The target is a ubiquitin-like domain-containing protein from Lymnaeoidea.

Target sequence: MMSGDAVRYCRIEFHCQINQRTISLHQADCGTLTRIMNLKKDLENVFGLPPDQQEWYIREIQLHNEQNLQYYGIKDNSGNRNPFKIFVKNR

Starting nanobody (VHH) sequence: QVQLVESGGGLVQAGGSLRLSCAASGSLFDLKLLGWYRQAPGKQRELVAAISRHDLIIYADSVKGRFTLSRDNAKNTVYLQMNSLKPEDTAVYYCNVVLRPSYWGQGTQVTVSS

Predicted complex (target, then binder):
Amino acid sequence: MMSGDAVRYCRIEFHCQINQRTISLHQADCGTLTRIMNLKKDLENVFGLPPDQQEWYIREIQLHNEQNLQYYGIKDNSGNRNPFKIFVKNR
Amino acid sequence: QVQLVESGGGLVQAGGSLRLSCAASGSLFDLKLLGWYRQAPGKQRELVAAISRHDLIIYADSVKGRFTLSRDNAKNTVYLQMNSLKPEDTAVYYCNVVLRPSYWGQGTQVTVSS
Repeated sequence: MMSGDAVRYCRIEFHCQINQRTISLHQADCGTLTRIMNLKKDLENVFGLPPDQQEWYIREIQLHNEQNLQYYGIKDNSGNRNPFKIFVKNR
Repeated sequence: QVQLVESGGGLVQAGGSLRLSCAASGSLFDLKLLGWYRQAPGKQRELVAAISRHDLIIYADSVKGRFTLSRDNAKNTVYLQMNSLKPEDTAVYYCNVVLRPSYWGQGTQVTVSS
């Protein structure tokens, strides 16, 4: 999908804890302006959780569905190579 | 019906690179999720990388940091750039759309020699 500028991606590690199991994606590239709800929808089958049961956190800050990663200061990190870590908890 | 044709495989030495192409004969915009899979002899087909319509790209742990998936909407094509190839990457690689899992093309052979 074309906008007017190239999509800016950030590299994310996801760690989803369901009971005593952890499902990890150690490399995901997420558009920084994509709504978090849409990312949750894309990952529903990966985590086995519908979007309304996925709570996303960076450290202790919860990421809300109507925002994007850039809103939380998660920017293009292609030059840094260290991924941001998002923890997903089952609700 | 959308047809997906894989190409770009070949023989390469370990540490080498290849770029695979998945060309669609129909519109990629109507597709929800497009993925590259691979199947080594005697093993089940496994997902390697996938790209969504919402600008999400995911990768299997086994290819972390080595493979890059991209999409060219003007050419209706998805590319898998494979760097730092290992003998364990030897497989037939397939491109497929999750919405229609029963269709599989011929695939493209990737052989990585040690």

All structures and binding outcomes here are computed predictions, not measurements.

The first mutant changes Asp55 to Met and Leu56 to Phe in the binder's CDR2 (numbering is sequential along each chain). It is predicted to engage the target far less strongly than the starting design, which remains the incumbent. Asp55 lies against target Val7 and Tyr9 and pairs its backbone with Gly31, while Leu56 nestles against Leu39, Asp42 and Leu43 on a target helix. The mutant has no reliable pose, and the two substitutions' effects cannot be separated.

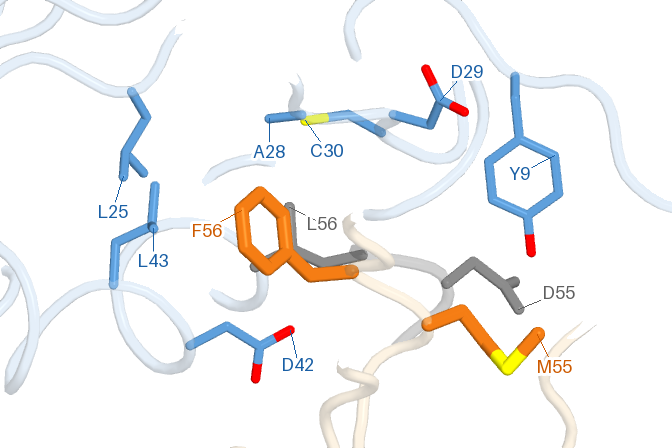
Asp55 to Met and Leu56 to Phe, with old side chains gray, new ones orange and target residues, including Tyr9, Asp42 and Leu43, blue. In every panel, a dashed line is a polar contact in that particular model; the discussion ignores those that don't recur across predictions.

Phe29 to Ile in CDR1, combined with His54 to Tyr in CDR2, is expected to strongly disfavor complex formation. Phe29 has no persistent target contact, but His54 touches target Asn38, hydrogen bonds to Asp42 and makes a backbone hydrogen bond with Thr34. The mutant cannot be placed with confidence. Losing the histidine is the likelier cause, though this pair does not isolate it.

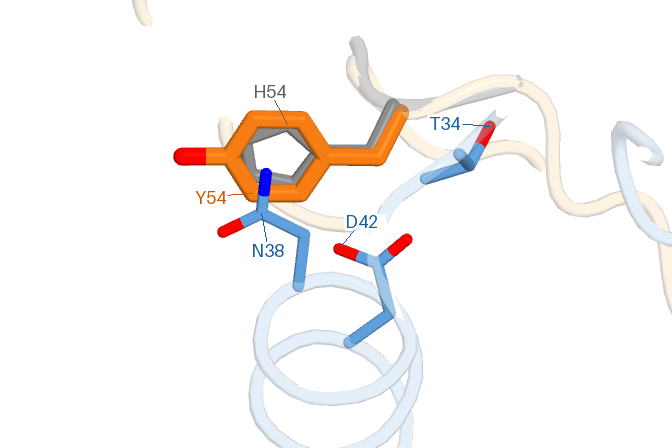
His54 to Tyr beside target Thr34, Asn38 and Asp42.

With Leu56 to Trp alone, the binder is predicted to be a much looser partner. Leucine's fit against target Leu39, Asp42 and Leu43 gives way to an uncertain binding mode. Tryptophan is also hydrophobic, so its large, rigid ring may simply be the wrong shape for this patch.

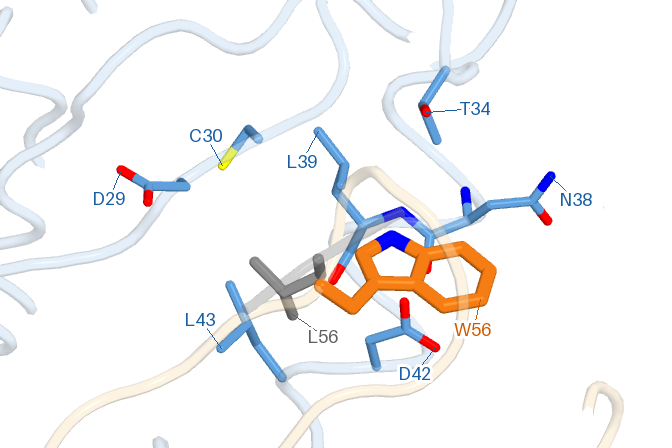
Leu56 to Trp, overlaid on the earlier pose, with target residues including Leu39, Asp42 and Leu43.

Introduced into CDR2, Ser52 to His severely compromises the predicted affinity. Serine sits against target Asp42 and hydrogen bonds to it, whereas the mutant finds no convincing pose. A small hydroxyl suits a nearby carboxylate, and a ring probably cannot reproduce that geometry.

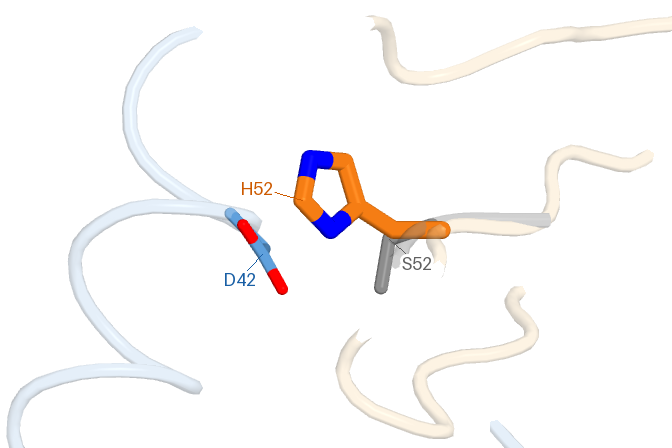
Ser52 to His next to target Asp42.

The mutant pairing Leu56 to Phe with Ile57 to Val is expected to bind far less tightly than the incumbent. Ile57 leans on target Tyr9 and pairs its backbone with Asp29, next to Leu56's contacts with the helix. Neither new residue can be reliably located on the target. Another aromatic at binder position 56 is suspicious, but the shorter valine could also contribute.

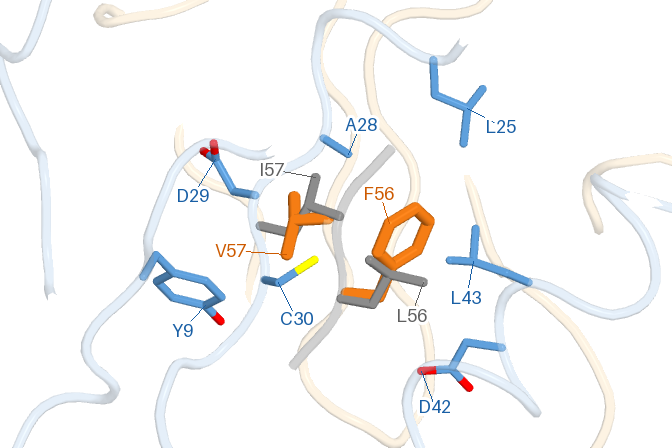
Leu56 to Phe and Ile57 to Val, with target residues including Tyr9, Asp29 and Leu43.

Ile58 to Asn, within CDR2, heavily disfavors modelled binding. The isoleucine only grazes target Leu25, Gln27, Ala28, Leu43 and Val46, yet with asparagine no well-defined complex emerges. That surface is mostly nonpolar, so an amide may give up water there without finding compensating partners.

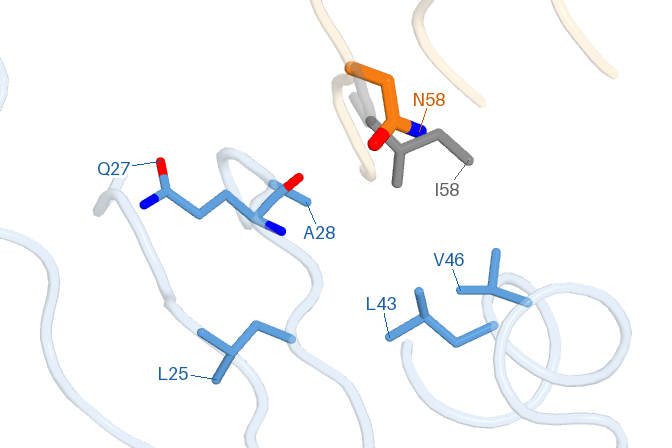
Ile58 to Asn among target Leu25, Gln27, Ala28, Leu43 and Val46.

The Pro101 to Arg mutant, altered in CDR3, is predicted to engage the target more strongly and becomes the incumbent. Neither proline nor arginine touches the target consistently, so the contacts do not explain the gain. Arg101 is carried forward.

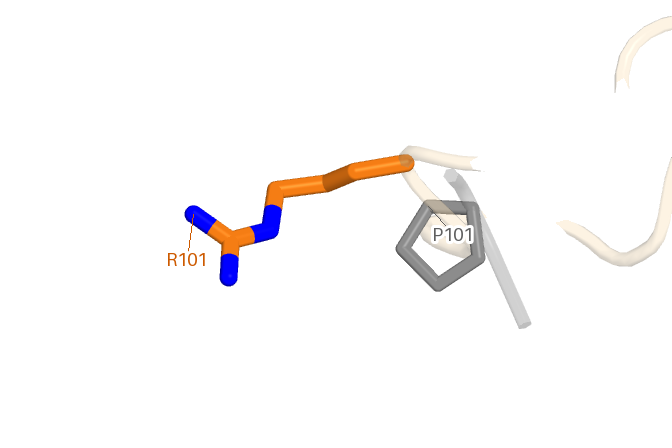
Pro101 to Arg, with the old binder overlaid on the new pose and no target residue close enough to draw.

Ser52 to Tyr together with Ile57 to Leu is computed to disfavor complex formation. Tyr52 rests against target Asp42 and Val46 but lacks serine's hydrogen bond, and Leu57 keeps the backbone pairing with target Asp29 while leaving Tyr9. Binder His54 trades its bond with target Thr34 for new interactions along the helix at Asn38, Lys41 and Asp42, and binder Asp55 loses target Val7 and Gly31. The loop appears to shift, perhaps to accommodate the ring.

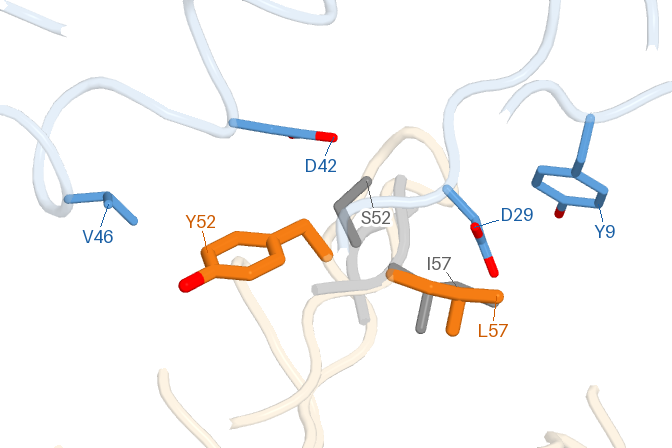
Ser52 to Tyr and Ile57 to Leu with target Tyr9, Asp29, Asp42 and Val46.

If Ile58 to Val is built in, the binder is expected to be a looser partner. In the incumbent, Ile58 contacts target Ala28, while valine meets Leu25 instead. Both are branched and nonpolar, which suggests that isoleucine's extra reach matters.

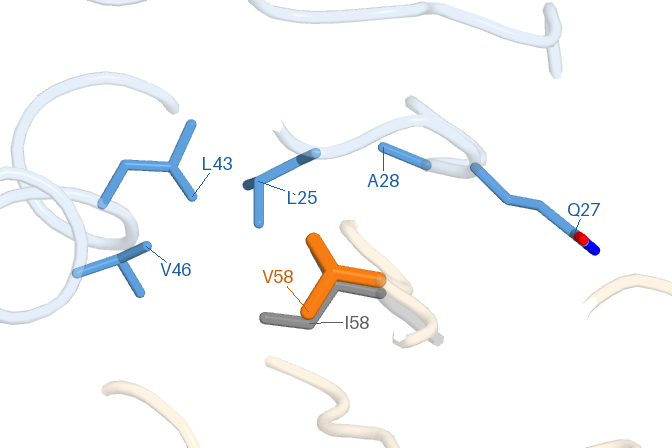
Ile58 to Val near target Leu25, Gln27, Ala28, Leu43 and Val46.

At the same position, Ile58 to Lys gives a lower predicted affinity. Lysine loses target Ala28 and merely brushes Val46. Binder Leu56 picks up target Ala28 and Cys30, but binder Tyr59 loses its backbone pairing with target Gln27, and binder Ser52 sits less snugly against target Asp42. A charge on this nonpolar patch plausibly unsettles the neighboring strand pairing.

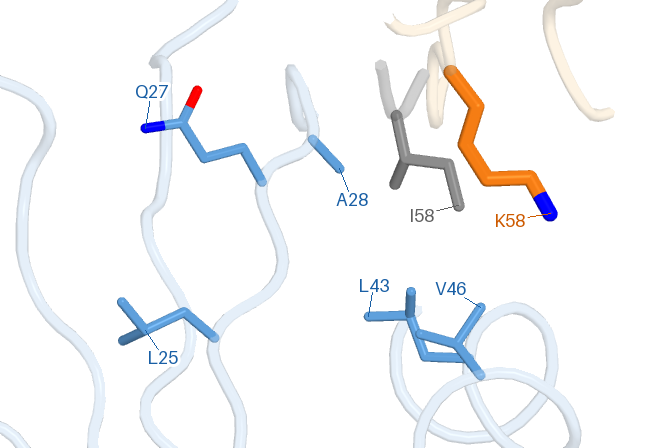
Ile58 to Lys with target Leu25, Gln27, Ala28, Leu43 and Val46.

Taken alone, His54 to Ser is predicted to bind less tightly than the incumbent. Serine still hydrogen bonds to target Asp42, but the close fit against Asn38 and Asp42 and the backbone bond with Thr34 are gone. The imidazole seems to contribute shape as well as a polar group.

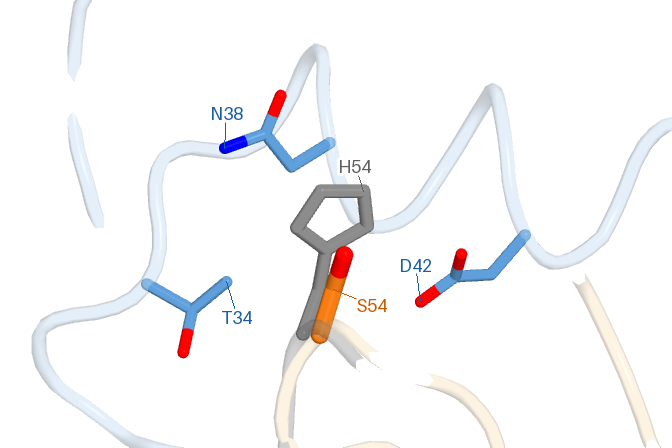
His54 to Ser beside target Thr34, Asn38 and Asp42.

Leu28 to Ile and Leu31 to Met, both within CDR1, together favor modelled binding and join Arg101 in the new incumbent. Neither position has a lasting target contact before or after. Elsewhere, binder Asp55 gains a hydrogen bond to target Tyr9, and target Asp29 gains a hydrogen bond from binder Tyr59 and closer contact with Ile57. Binder Lys64 and Leu99 lose target Gln27 and Asn45, respectively. The benefit may be indirect, and neither substitution can be credited alone.

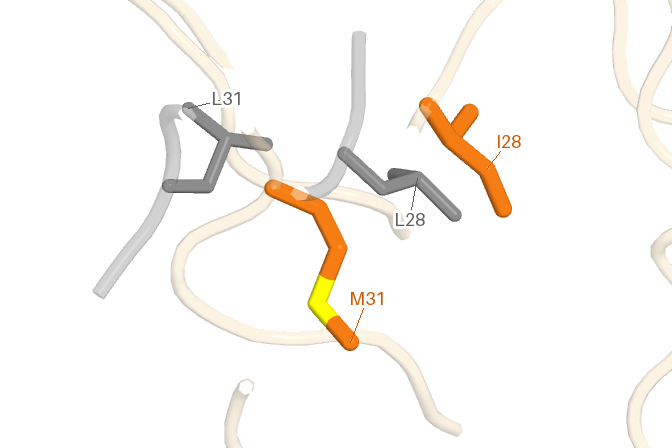
Leu28 to Ile and Leu31 to Met, with no target residue near enough to draw.

The mutant carrying Ser52 to Asn and His54 to Asp is predicted to engage the target far less strongly than the incumbent. Both original residues hydrogen bond to target Asp42, and their replacements yield no trustworthy pose. Repulsion between binder Asp54 and target Asp42 is a reasonable guess, although Asn52 may share the blame.

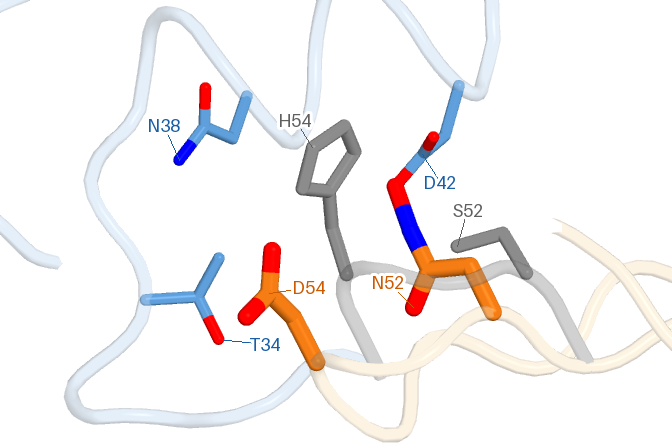
Ser52 to Asn and His54 to Asp with target Thr34, Asn38 and Asp42.

Ile51 to Phe, in CDR2, is expected to sharply disfavor complex formation. Isoleucine only skims target Tyr9, and phenylalanine makes fuller contact. However, binder Asp55 loses its hydrogen bond to that tyrosine, binder Tyr59 stops resting against target Gln27, and binder Lys64 moves from target His26 to Gln27. Binder His54 and Leu56 gain interactions, so the contacts do not readily explain so large a drop.

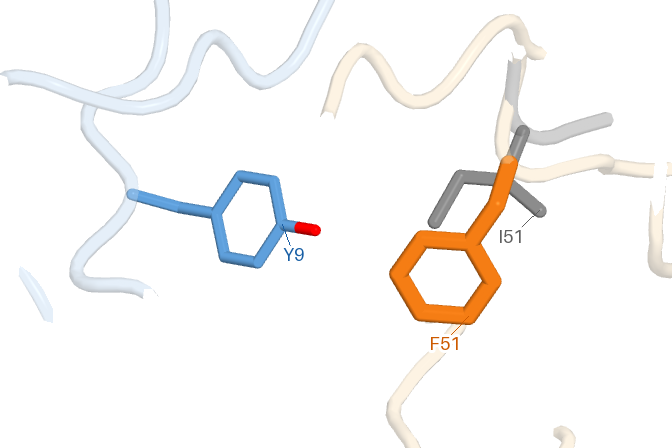
Ile51 to Phe next to target Tyr9.

With Leu33 to Phe in CDR1, the binder is predicted to be a much tighter partner, and this mutant becomes the incumbent. Leucine has no stable target contact, whereas the ring reaches target Asp42. It may help by shielding the hydrogen bonds that binder Ser52 and His54 make to that residue. Binder Lys64 shifts from target His26 to Gln27, and the gain comes despite losing the recently acquired hydrogen bonds to target Tyr9 and Asp29.

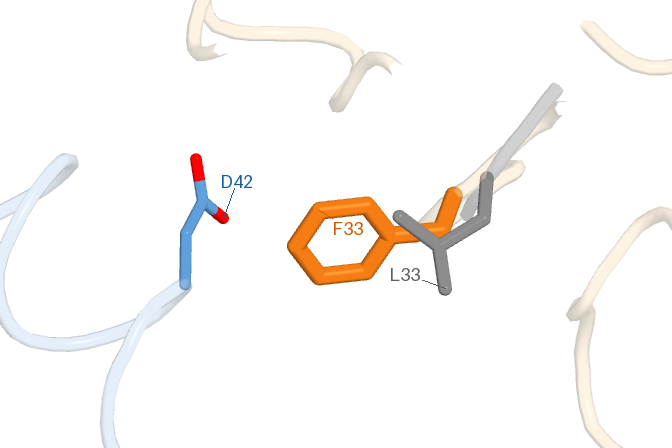
Leu33 to Phe next to target Asp42.

Introduced into CDR3, Ser102 to Asp greatly reduces the predicted affinity. Neither residue is in regular contact with the target, so the interface offers no direct explanation.

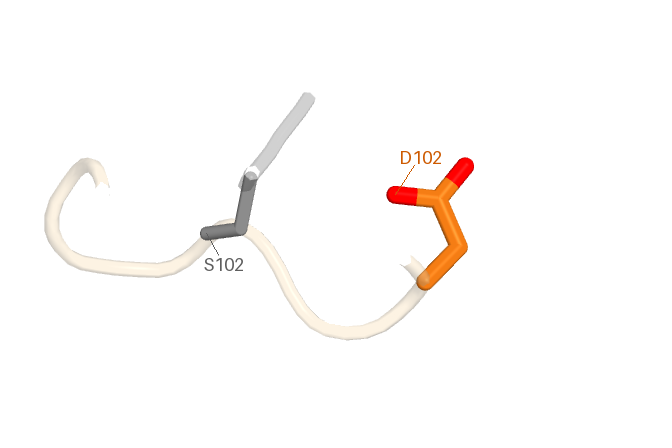
Ser102 to Asp, with the old binder overlaid on the new pose and no target residue within drawing range.

On its own, Leu56 to Arg is expected to bind far less tightly than the incumbent. Leucine lies against target Leu39 and Leu43, and with arginine the binder has no dependable placement. Together with the tryptophan result, this suggests a site suited to a moderately sized aliphatic side chain, even with the target's acidic Asp42 nearby.

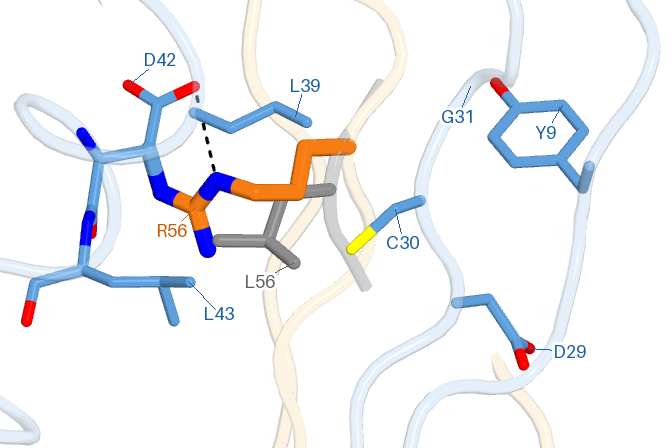
Leu56 to Arg with target residues including Leu39, Asp42 and Leu43.

His54 to Gln, within CDR2, strongly disfavors computed binding. Histidine engages target Thr34, Asn38 and Asp42, while glutamine leaves the pose unresolved. As with serine, the ability to hydrogen bond seems insufficient without the compact ring.

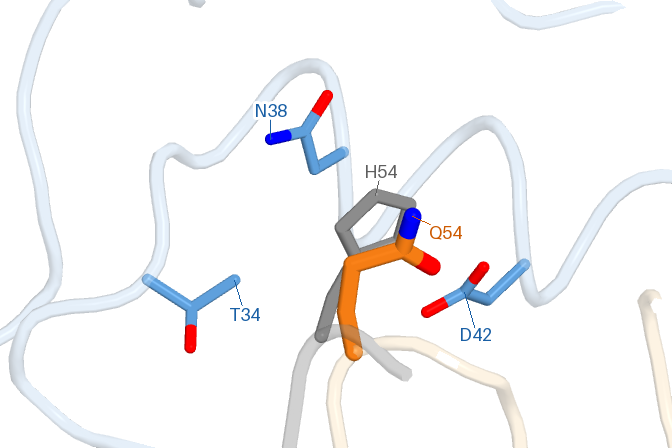
His54 to Gln beside target Thr34, Asn38 and Asp42.

The best design overall carries Leu28 to Ile, Leu31 to Met, Leu33 to Phe and Pro101 to Arg. It is predicted to bind far better than the starting nanobody, with a confidently modelled interface.

Final sequence: QVQLVESGGGLVQAGGSLRLSCAASGSIFDMKFLGWYRQAPGKQRELVAAISRHDLIIYADSVKGRFTLSRDNAKNTVYLQMNSLKPEDTAVYYCNVVLRRSYWGQGTQVTVSS

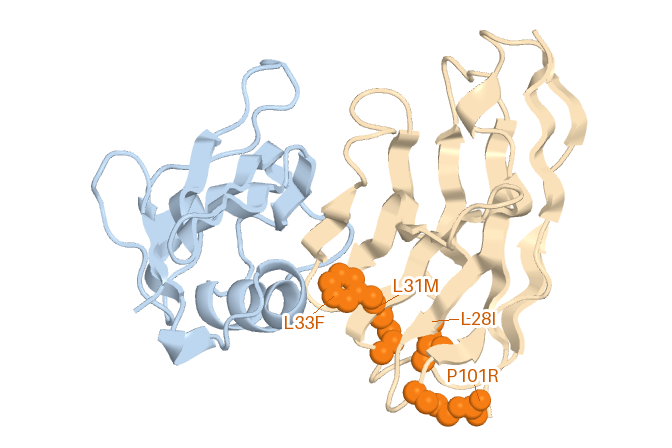
The whole final complex, with the target pale blue, the binder pale orange and side chains that differ from the start as orange spheres.

The predictions favor a binder whose CDR2 pairs with the target's strand while gripping the adjacent helix. The backbones of binder Asp55, Ile57 and Tyr59 bond to target Gly31, Asp29 and Gln27, and framework Asp61, Lys64 and Gly65 add contacts around target His26 and Gln27. Around target Asp42, the preferred binder residues are a small hydroxyl at 52, histidine at 54 and phenylalanine at 33. The target's nonpolar surface is best served by leucine at binder position 56 and isoleucine at 58. Binder Arg101 and the Ile28 and Met31 pair are also favored, without steady contacts of their own.

On the binder, the predictions argue against rings at 51, 52 and 56, arginine at 56, replacing His54, a shorter, polar or charged side chain at 58, and aspartate at 102. Every mutant that alters CDR2 fares worse, so the favored approach is to preserve that loop and look for gains in the loops beside it.